User: A tryptophan sits in a loop at this site on a (2Fe-2S) ferredoxin domain-containing protein from Eubacteriales. How does this antibody Fv meet it and its neighbors?

Target: MRFKCGVRFCGGCNPRYDRGKALEKIKEHFKDRIEFSYAKEDVDYDILLVIGGCTNNCASFSQFNSRLGHITMWSENHIDRIIEELEATLLKES

Starting Fv: VH: EVQLVESGGVLVKPGGSLKLSCAASGFKFSIYVMSWVRQTPEKRLEWVATIDPDDSGTYYTDDVKGRFTVSRDNARNNLFLQMSHLRSEDTGIYYCSRFVLMGVLDFWGRGTTLTVSS VL: DIQMTQSPTSLSVSVGETVTITCRISENADKSLAWYQQKEGKSPQLLVYAASNLADGVPSRFSGSGSGTQYSLKINSLQSEDFGNYYCQHSRGGYLTFGGGTKVEIK

Co-folded model of the target and the binder:
Amino acid sequence: MRFKCGVRFCGGCNPRYDRGKALEKIKEHFKDRIEFSYAKEDVDYDILLVIGGCTNNCASFSQFNSRLGHITMWSENHIDRIIEELEATLLKES
Amino acid sequence: EVQLVESGGVLVKPGGSLKLSCAASGFKFSIYVMSWVRQTPEKRLEWVATIDPDDSGTYYTDDVKGRFTVSRDNARNNLFLQMSHLRSEDTGIYYCSRFVLMGVLDFWGRGTTLTVSS
Amino acid sequence: DIQMTQSPTSLSVSVGETVTITCRISENADKSLAWYQQKEGKSPQLLVYAASNLADGVPSRFSGSGSGTQYSLKINSLQSEDFGNYYCQHSRGGYLTFGGGTKVEIK
Repeated sequence: MRFKCGVRFCGGCNPRYDRGKALEKIKEHFKDRIEFSYAKEDVDYDILLVIGGCTNNCASFSQFNSRLGHITMWSENHIDRIIEELEATLLKES
Repeated sequence: EVQLVESGGVLVKPGGSLKLSCAASGFKFSIYVMSWVRQTPEKRLEWVATIDPDDSGTYYTDDVKGRFTVSRDNARNNLFLQMSHLRSEDTGIYYCSRFVLMGVLDFWGRGTTLTVSS
Repeated sequence: DIQMTQSPTSLSVSVGETVTITCRISENADKSLAWYQQKEGKSPQLLVYAASNLADGVPSRFSGSGSGTQYSLKINSLQSEDFGNYYCQHSRGGYLTFGGGTKVEIK
């Protein structure tokens, strides 16, 4: 089974960056090593990626199931760190 | 190996100013979110400040807003905390910490001790 | 402003006993809850992240649990090296909050 990442866009304020473009950069890096999909309550994920638009207005995401918890970003300058944290996670799982 | 080494903590009179430094090595400092956390003499941990990798975002606990400034020099792998208008309540051990985006501080420095005494 | 209440404030226990420390948070933490151990004279060290995941190298006698506004750290069969202070922590974006701490002393 491919490593499954549930994606949750989060925020109720003006976004400081293009969150869709951020997700696409992350997806391009991992290609088929990680399956990214918008989070659904009836799916079991390996990890959740929470992509926030600002620092303080994130709707709940605890309703989604993941075995490794979640990783959160709120700025486009976090993309490289997200990639490194996910790479480290994949290495640990192999 | 990851190392975080804080320095600059001394005895300072109330109202004084001081700049703390943290030297980082063993990891790609420039892509990490970094935080300052202090420990009071009563052993409470208090978050002080967080800074984004390229210092585009800085975040402070309310108690220090307007008095403290977090900054970084990614070329030299240094994190800084500039403090002014120091109070006795600022006394403590100041830790430089590496913030990972799973929401935790996965590595802490050894700390540097600030004493603010009237 | 997020309030975190950690209990008990302190306890004295014998080696081999089971210890439970609780952390209550004034808002839903979404399992964004960590636990740290600080041994005397040392810096804090991560024990648990995301409420229930053990950090690398942490013995299996430690376990975290909880959701919403209430979380717990359990130490089964406490060992002499487990004495020290324990802290819970919540984060939201770049903002962090710590519980007040629990001192665990070995009898």

Advisor: All structures and binding effects here are computed, with nothing measured. Numbering is sequential along each chain, and residues without a VH or VL label belong to the target.

That tryptophan, Trp74, touches VH Tyr59, VH Phe99 and VH Leu101. VH Leu101 also reaches the strand at Ile71 and Thr72 and the helical residues His78, Arg81, Ile82 and Glu85. VH CDR2 hydrogen-bonds to Asn77 and His78, while VL CDR1 meets the loop from Ser60 to Ser62. Each trial is compared with the parent, the best design so far.

User: What does VL D30H do?

Advisor: It gives a predicted loss. VL Asp30 hydrogen-bonds to Ser60, Ser62 and the loop's backbone. Histidine still rests against Phe61 and Ser62 but makes none of those bonds, so its ring probably fits this polar loop less well. The parent stays.

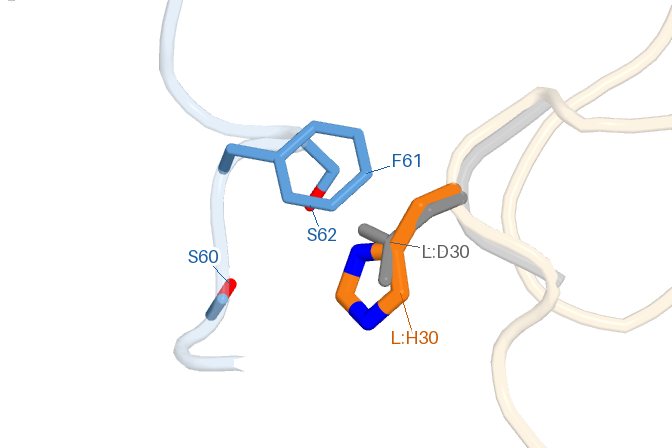
VL D30H beside Ser60, Phe61 and Ser62, with the old side chain gray, the new one orange and target residues blue. Each close-up shows one of several predicted models, with close polar atoms joined by dashes; the text follows the consensus of the predictions, so the two can differ.

User: What about VL Y49F+R92N?

Advisor: The pair is predicted to be tolerated. Framework position VL 49 grazes Leu68 with either ring. In CDR3, VL Arg92 packs against Asn56, whereas asparagine only brushes Thr55, Asn56 and Asn57. With no advantage, neither mutation is kept.

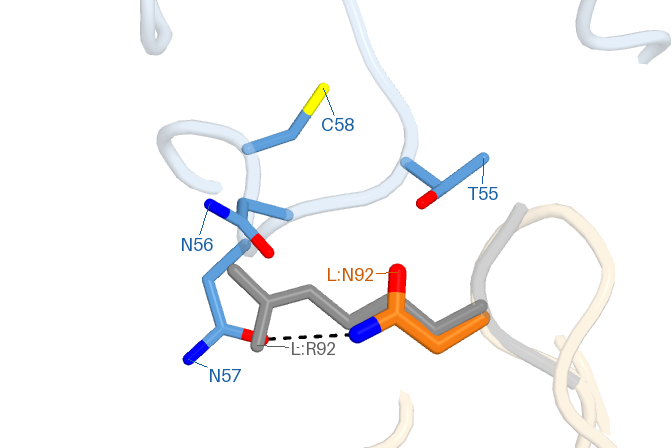
VL R92N with Thr55, Asn56, Asn57 and Cys58.

User: And VH D52F, in CDR2?

Advisor: A large loss is predicted. VH Asp52 hydrogen-bonds to His78, and with phenylalanine the Fv has no reliable modelled placement on the target. A bulky ring that cannot take over the bond plausibly disrupts this polar patch. Aspartate stays.

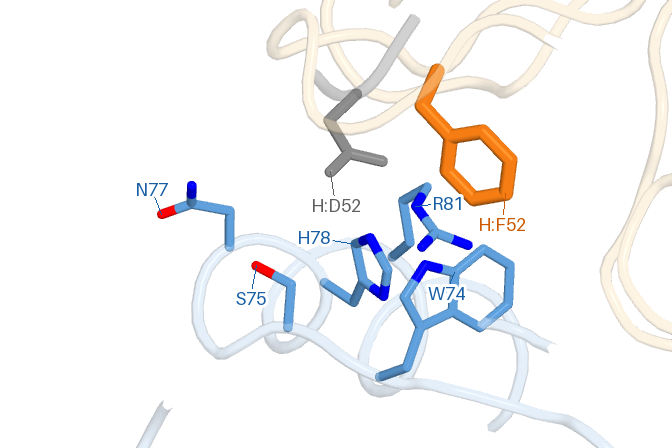
VH D52F near Trp74, Asn77, His78 and Arg81.

User: How does VL Y95E fare?

Advisor: It is predicted to be damaging and is dropped. VL Tyr95 in CDR3 only skims Thr55, and glutamate finds no steady contact. VH Pro53 also loses its packing on His78, hinting that the tyrosine supports neighboring loops.

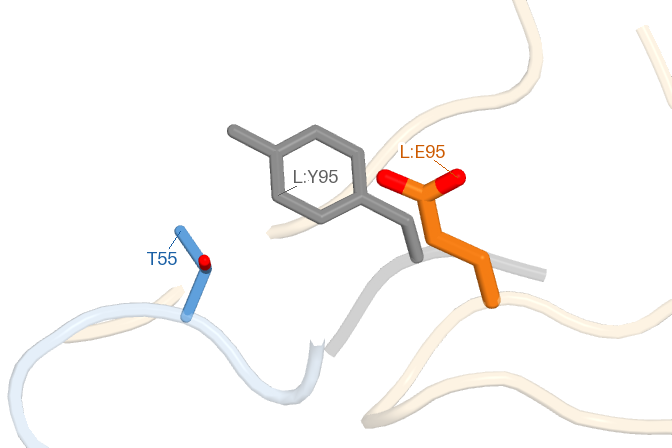
VL Y95E next to Thr55.

User: What happens with VL S32Y?

Advisor: The result is a predicted loss, so serine remains. VL Ser32 hardly reaches His70, while tyrosine packs on it and hydrogen-bonds to His70 and Thr72. However, VL Asp30 loses packing and a hydrogen bond at Ser62, and VL Arg92 no longer packs on Asn56. The larger side chain may win its contacts by displacing its neighbors.

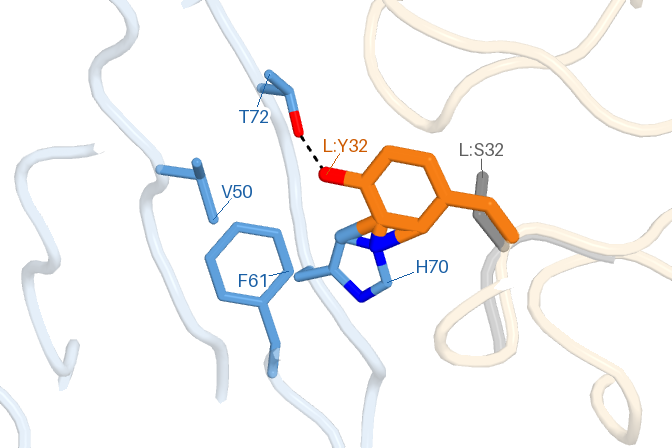
VL S32Y with Val50, Phe61, His70 and Thr72.

User: What comes of VL A50L+R92N?

Advisor: Predicted binding is about level, and the parent stands. In CDR2, leucine turns the faint touch of VL Ala50 on Gly69 into packing on Gly69 and His70, while VL Asn92 loosens the contact with Asn56. Elsewhere, hydrogen bonds appear at Trp74, Ser62 and Lys92 and disappear at Asn77 and Ser60. These shifts may simply cancel.

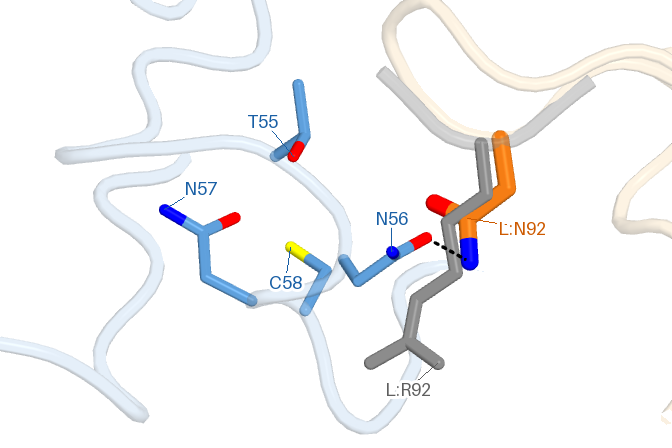
VL R92N beside Thr55, Asn56, Asn57 and Cys58.

User: What does VH V100P do in CDR3?

Advisor: It is predicted to be tolerated, without enough benefit to keep. VH Val100 lightly touches Arg81 and Glu85, and proline grazes only Glu85. VH Val33 gains packing on His78, but contacts with Asn77, Ile71 and Asn56 slip elsewhere.

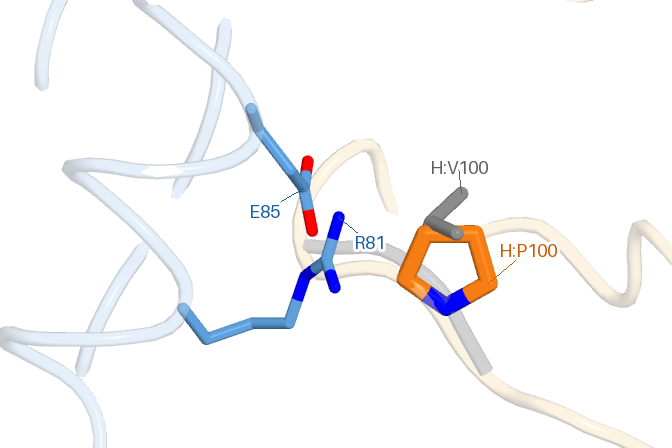
VH V100P facing Arg81 and Glu85.

User: And VH D52P?

Advisor: This is predicted to be severely damaging and is discarded. Proline cannot make the aspartate's hydrogen bond to His78, and the modelled complex becomes uncertain. Since two very different side chains both cost so much, the missing carboxylate is a likely common cause, though either could also distort the loop.

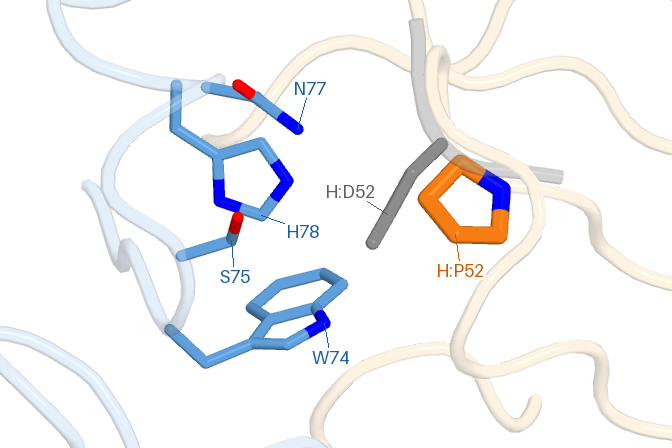
VH D52P near Trp74, Ser75, Asn77 and His78.

User: How about VH V100L?

Advisor: It brings a predicted gain and becomes the parent. Leucine packs against Glu85, which valine scarcely reaches. Its extra length probably lets it lie along the glutamate's carbon chain, as neither valine nor proline does. The gain comes even though VH Lys28 loses its salt bridge to Glu84, VH Ile31 stops packing there, and VL Arg92 loosens from Asn56.

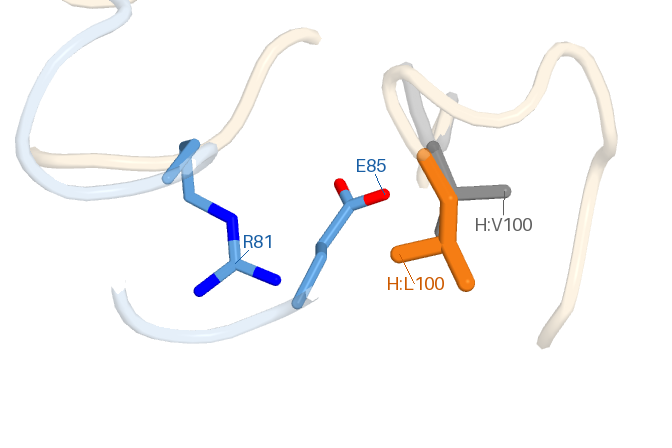
VH V100L alongside Arg81 and Glu85.

User: What is the effect of VL Y49D?

Advisor: Little changes in predicted binding, and tyrosine is retained. In the current parent, VL Tyr49 hydrogen-bonds to Lys92. The shorter aspartate makes no lasting contact despite its complementary charge, suggesting that this bond adds little.

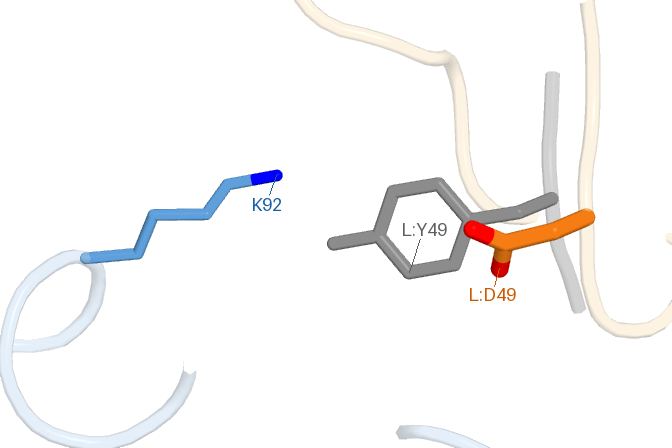
VL Y49D with Lys92.

User: And VH F99G?

Advisor: A loss is predicted, so phenylalanine stays. VH Phe99 touches Trp74 only lightly in this parent, and glycine has no steady contact. So small a contact hardly explains the result. The ring may also brace CDR3, which glycine would make more flexible.

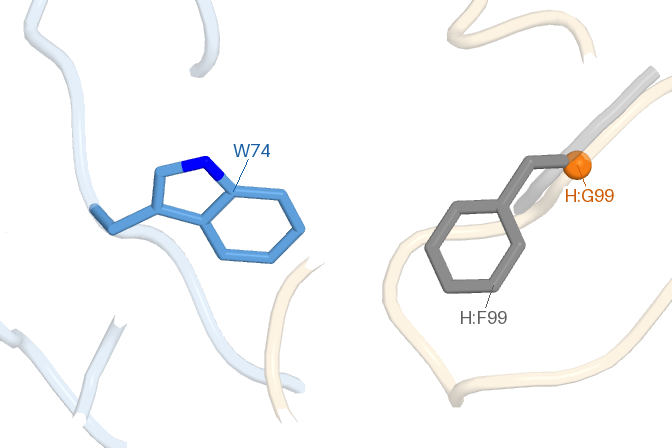
VH F99G beside Trp74.

User: What about VL D56V, in CDR2?

Advisor: The mutation is predicted to be neutral and is not adopted. VL Asp56 forms a salt bridge with Lys92, which valine merely brushes. Salt bridges exposed to water often contribute little, and that may apply here.

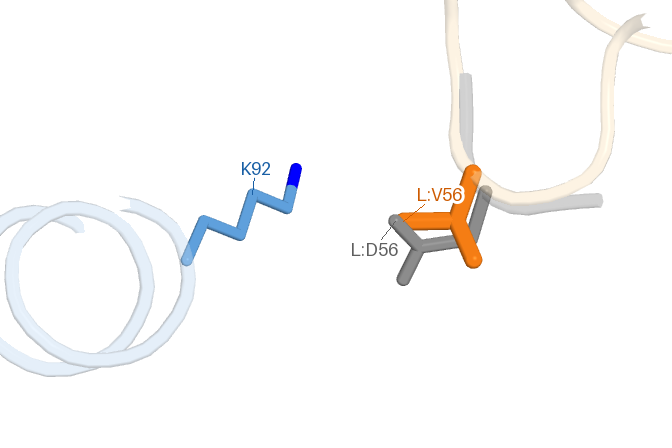
VL D56V next to Lys92.

User: How does VL D30N compare?

Advisor: It is predicted to be tolerated, leaving the parent in place. Asparagine keeps the packing on Phe61 and Ser62 and loses the hydrogen bonds to Ser60 and the Ser62 backbone. Its own backbone bonds to His70, and VH Ile31 gains packing on Asp80. Given the histidine result, compact size may matter more here than charge.

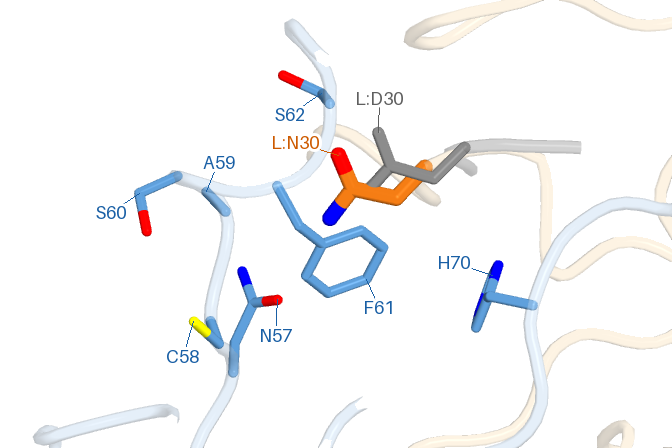
VL D30N among Ser60, Phe61, Ser62 and His70.

User: What does VH I31D do in CDR1?

Advisor: It is predicted to be advantageous and is carried forward. Isoleucine and aspartate both pack on Arg81, so the contacts alone do not explain it. A negative charge near the arginine may help, although no salt bridge appears.

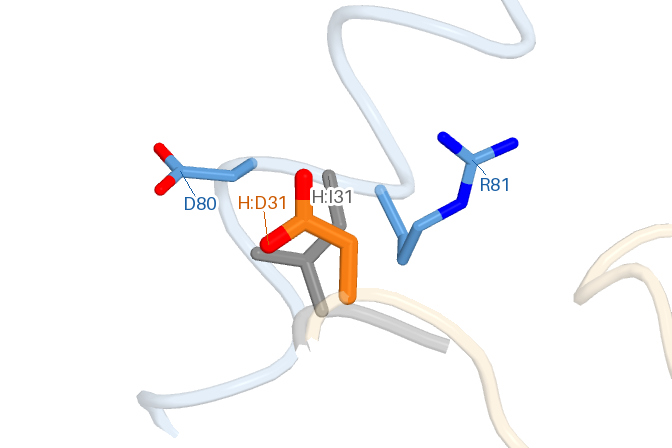
VH I31D with Asp80 and Arg81.

User: And VH V33I+VL G94V?

Advisor: Together they give a predicted gain and form the new parent. VH Val33 just touches His78, whereas isoleucine packs on Arg81. VL Gly94 skims Asn56 and Trp74, whereas valine packs on Thr55 and Trp74. VH Ser56 gains a hydrogen bond to Asn77 and VH Leu101 packs on Thr72, while VH Tyr32 loses its bond to Arg81. Modest added bulk seems to fill gaps, but neither mutation can be credited alone.

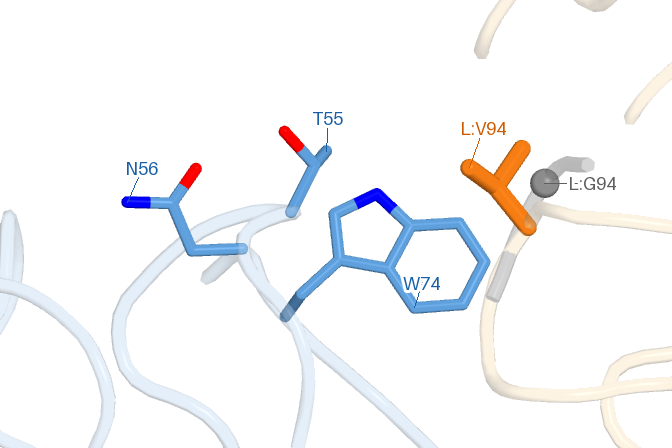
VL G94V against Thr55, Asn56 and Trp74.

User: What follows from VL Y49R+V94I?

Advisor: Predicted binding holds about steady, and neither is kept. VL Arg49 trades the tyrosine's hydrogen bond to Lys92 for one to the Leu68 backbone. VL Ile94 still packs on Trp74 but no longer on Thr55. VH Met102 gains packing on Glu85 as VH Leu101 loses it on Thr72, which looks like an even exchange.

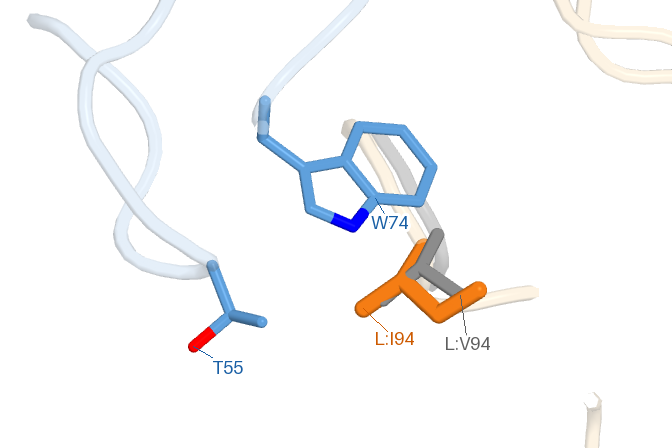
VL V94I with Thr55 and Trp74.

User: How about VL A29P+D30N?

Advisor: This pair is predicted to be tolerated, so the parent is unchanged. Position VL 29 grazes His70 as either alanine or proline. VL Asn30 keeps the packing on Phe61 but gives up the aspartate's contacts with Ser62. New hydrogen bonds from VL Ser32 to His70 may compensate.

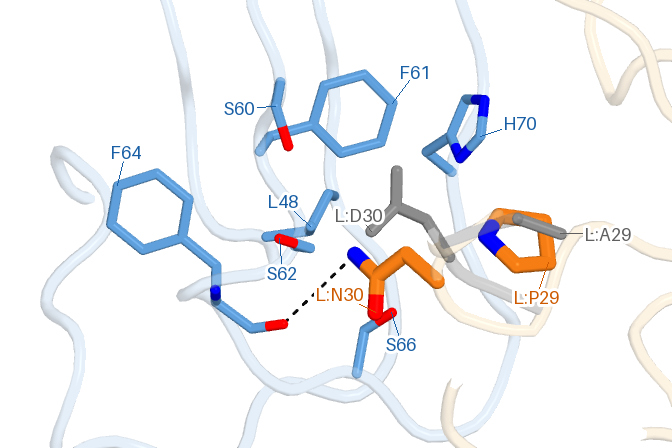
VL A29P+D30N near Ser60, Phe61, Ser62 and His70.

User: Which design comes out best?

Advisor: The one carrying VH I31D+V33I+V100L and VL G94V. Its predicted gain over the start is large, and its interface is modelled with confidence.

Final Fv: VH: EVQLVESGGVLVKPGGSLKLSCAASGFKFSDYIMSWVRQTPEKRLEWVATIDPDDSGTYYTDDVKGRFTVSRDNARNNLFLQMSHLRSEDTGIYYCSRFLLMGVLDFWGRGTTLTVSS VL: DIQMTQSPTSLSVSVGETVTITCRISENADKSLAWYQQKEGKSPQLLVYAASNLADGVPSRFSGSGSGTQYSLKINSLQSEDFGNYYCQHSRGVYLTFGGGTKVEIK

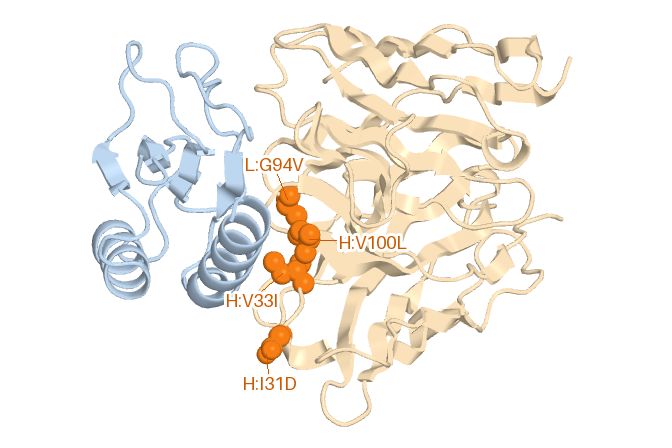
The final complex, with the target pale blue, the Fv pale orange and side chains that differ from the start as orange spheres.

User: What does this target want from a binder?

Advisor: The predictions favor a nonpolar center with well-placed polar partners around it. VH Leu101 lies across Ile71, Thr72, Trp74 and the helix, with backbone hydrogen bonds to Thr72 and Glu85, though no trial varies it. The rings of VH Tyr59 and VH Phe99 meet Trp74. Beside them, aspartate at VH 52 bonds to His78 and is the most sensitive position tested, while VH Asp54 and VH Ser56 bond to Asn77.

Along the helix, the predictions favor leucine at VH 100 against Glu85 and aspartate at VH 31 near Arg81. They also favor, as a pair, isoleucine at VH 33 against Arg81 and valine at VL 94 against Thr55 and Trp74. The Ser60 to Ser62 loop suits a compact polar residue at VL 30, either aspartate or asparagine. VL 49 and VL 56, near Lys92, appear permissive.

The changes to avoid are phenylalanine or proline at VH 52, histidine at VL 30, tyrosine at VL 32, and trading the rings at VH 99 and VL 95 for glycine and glutamate, respectively. Added bulk seems most useful where it closes a small gap without pushing neighbors off the target.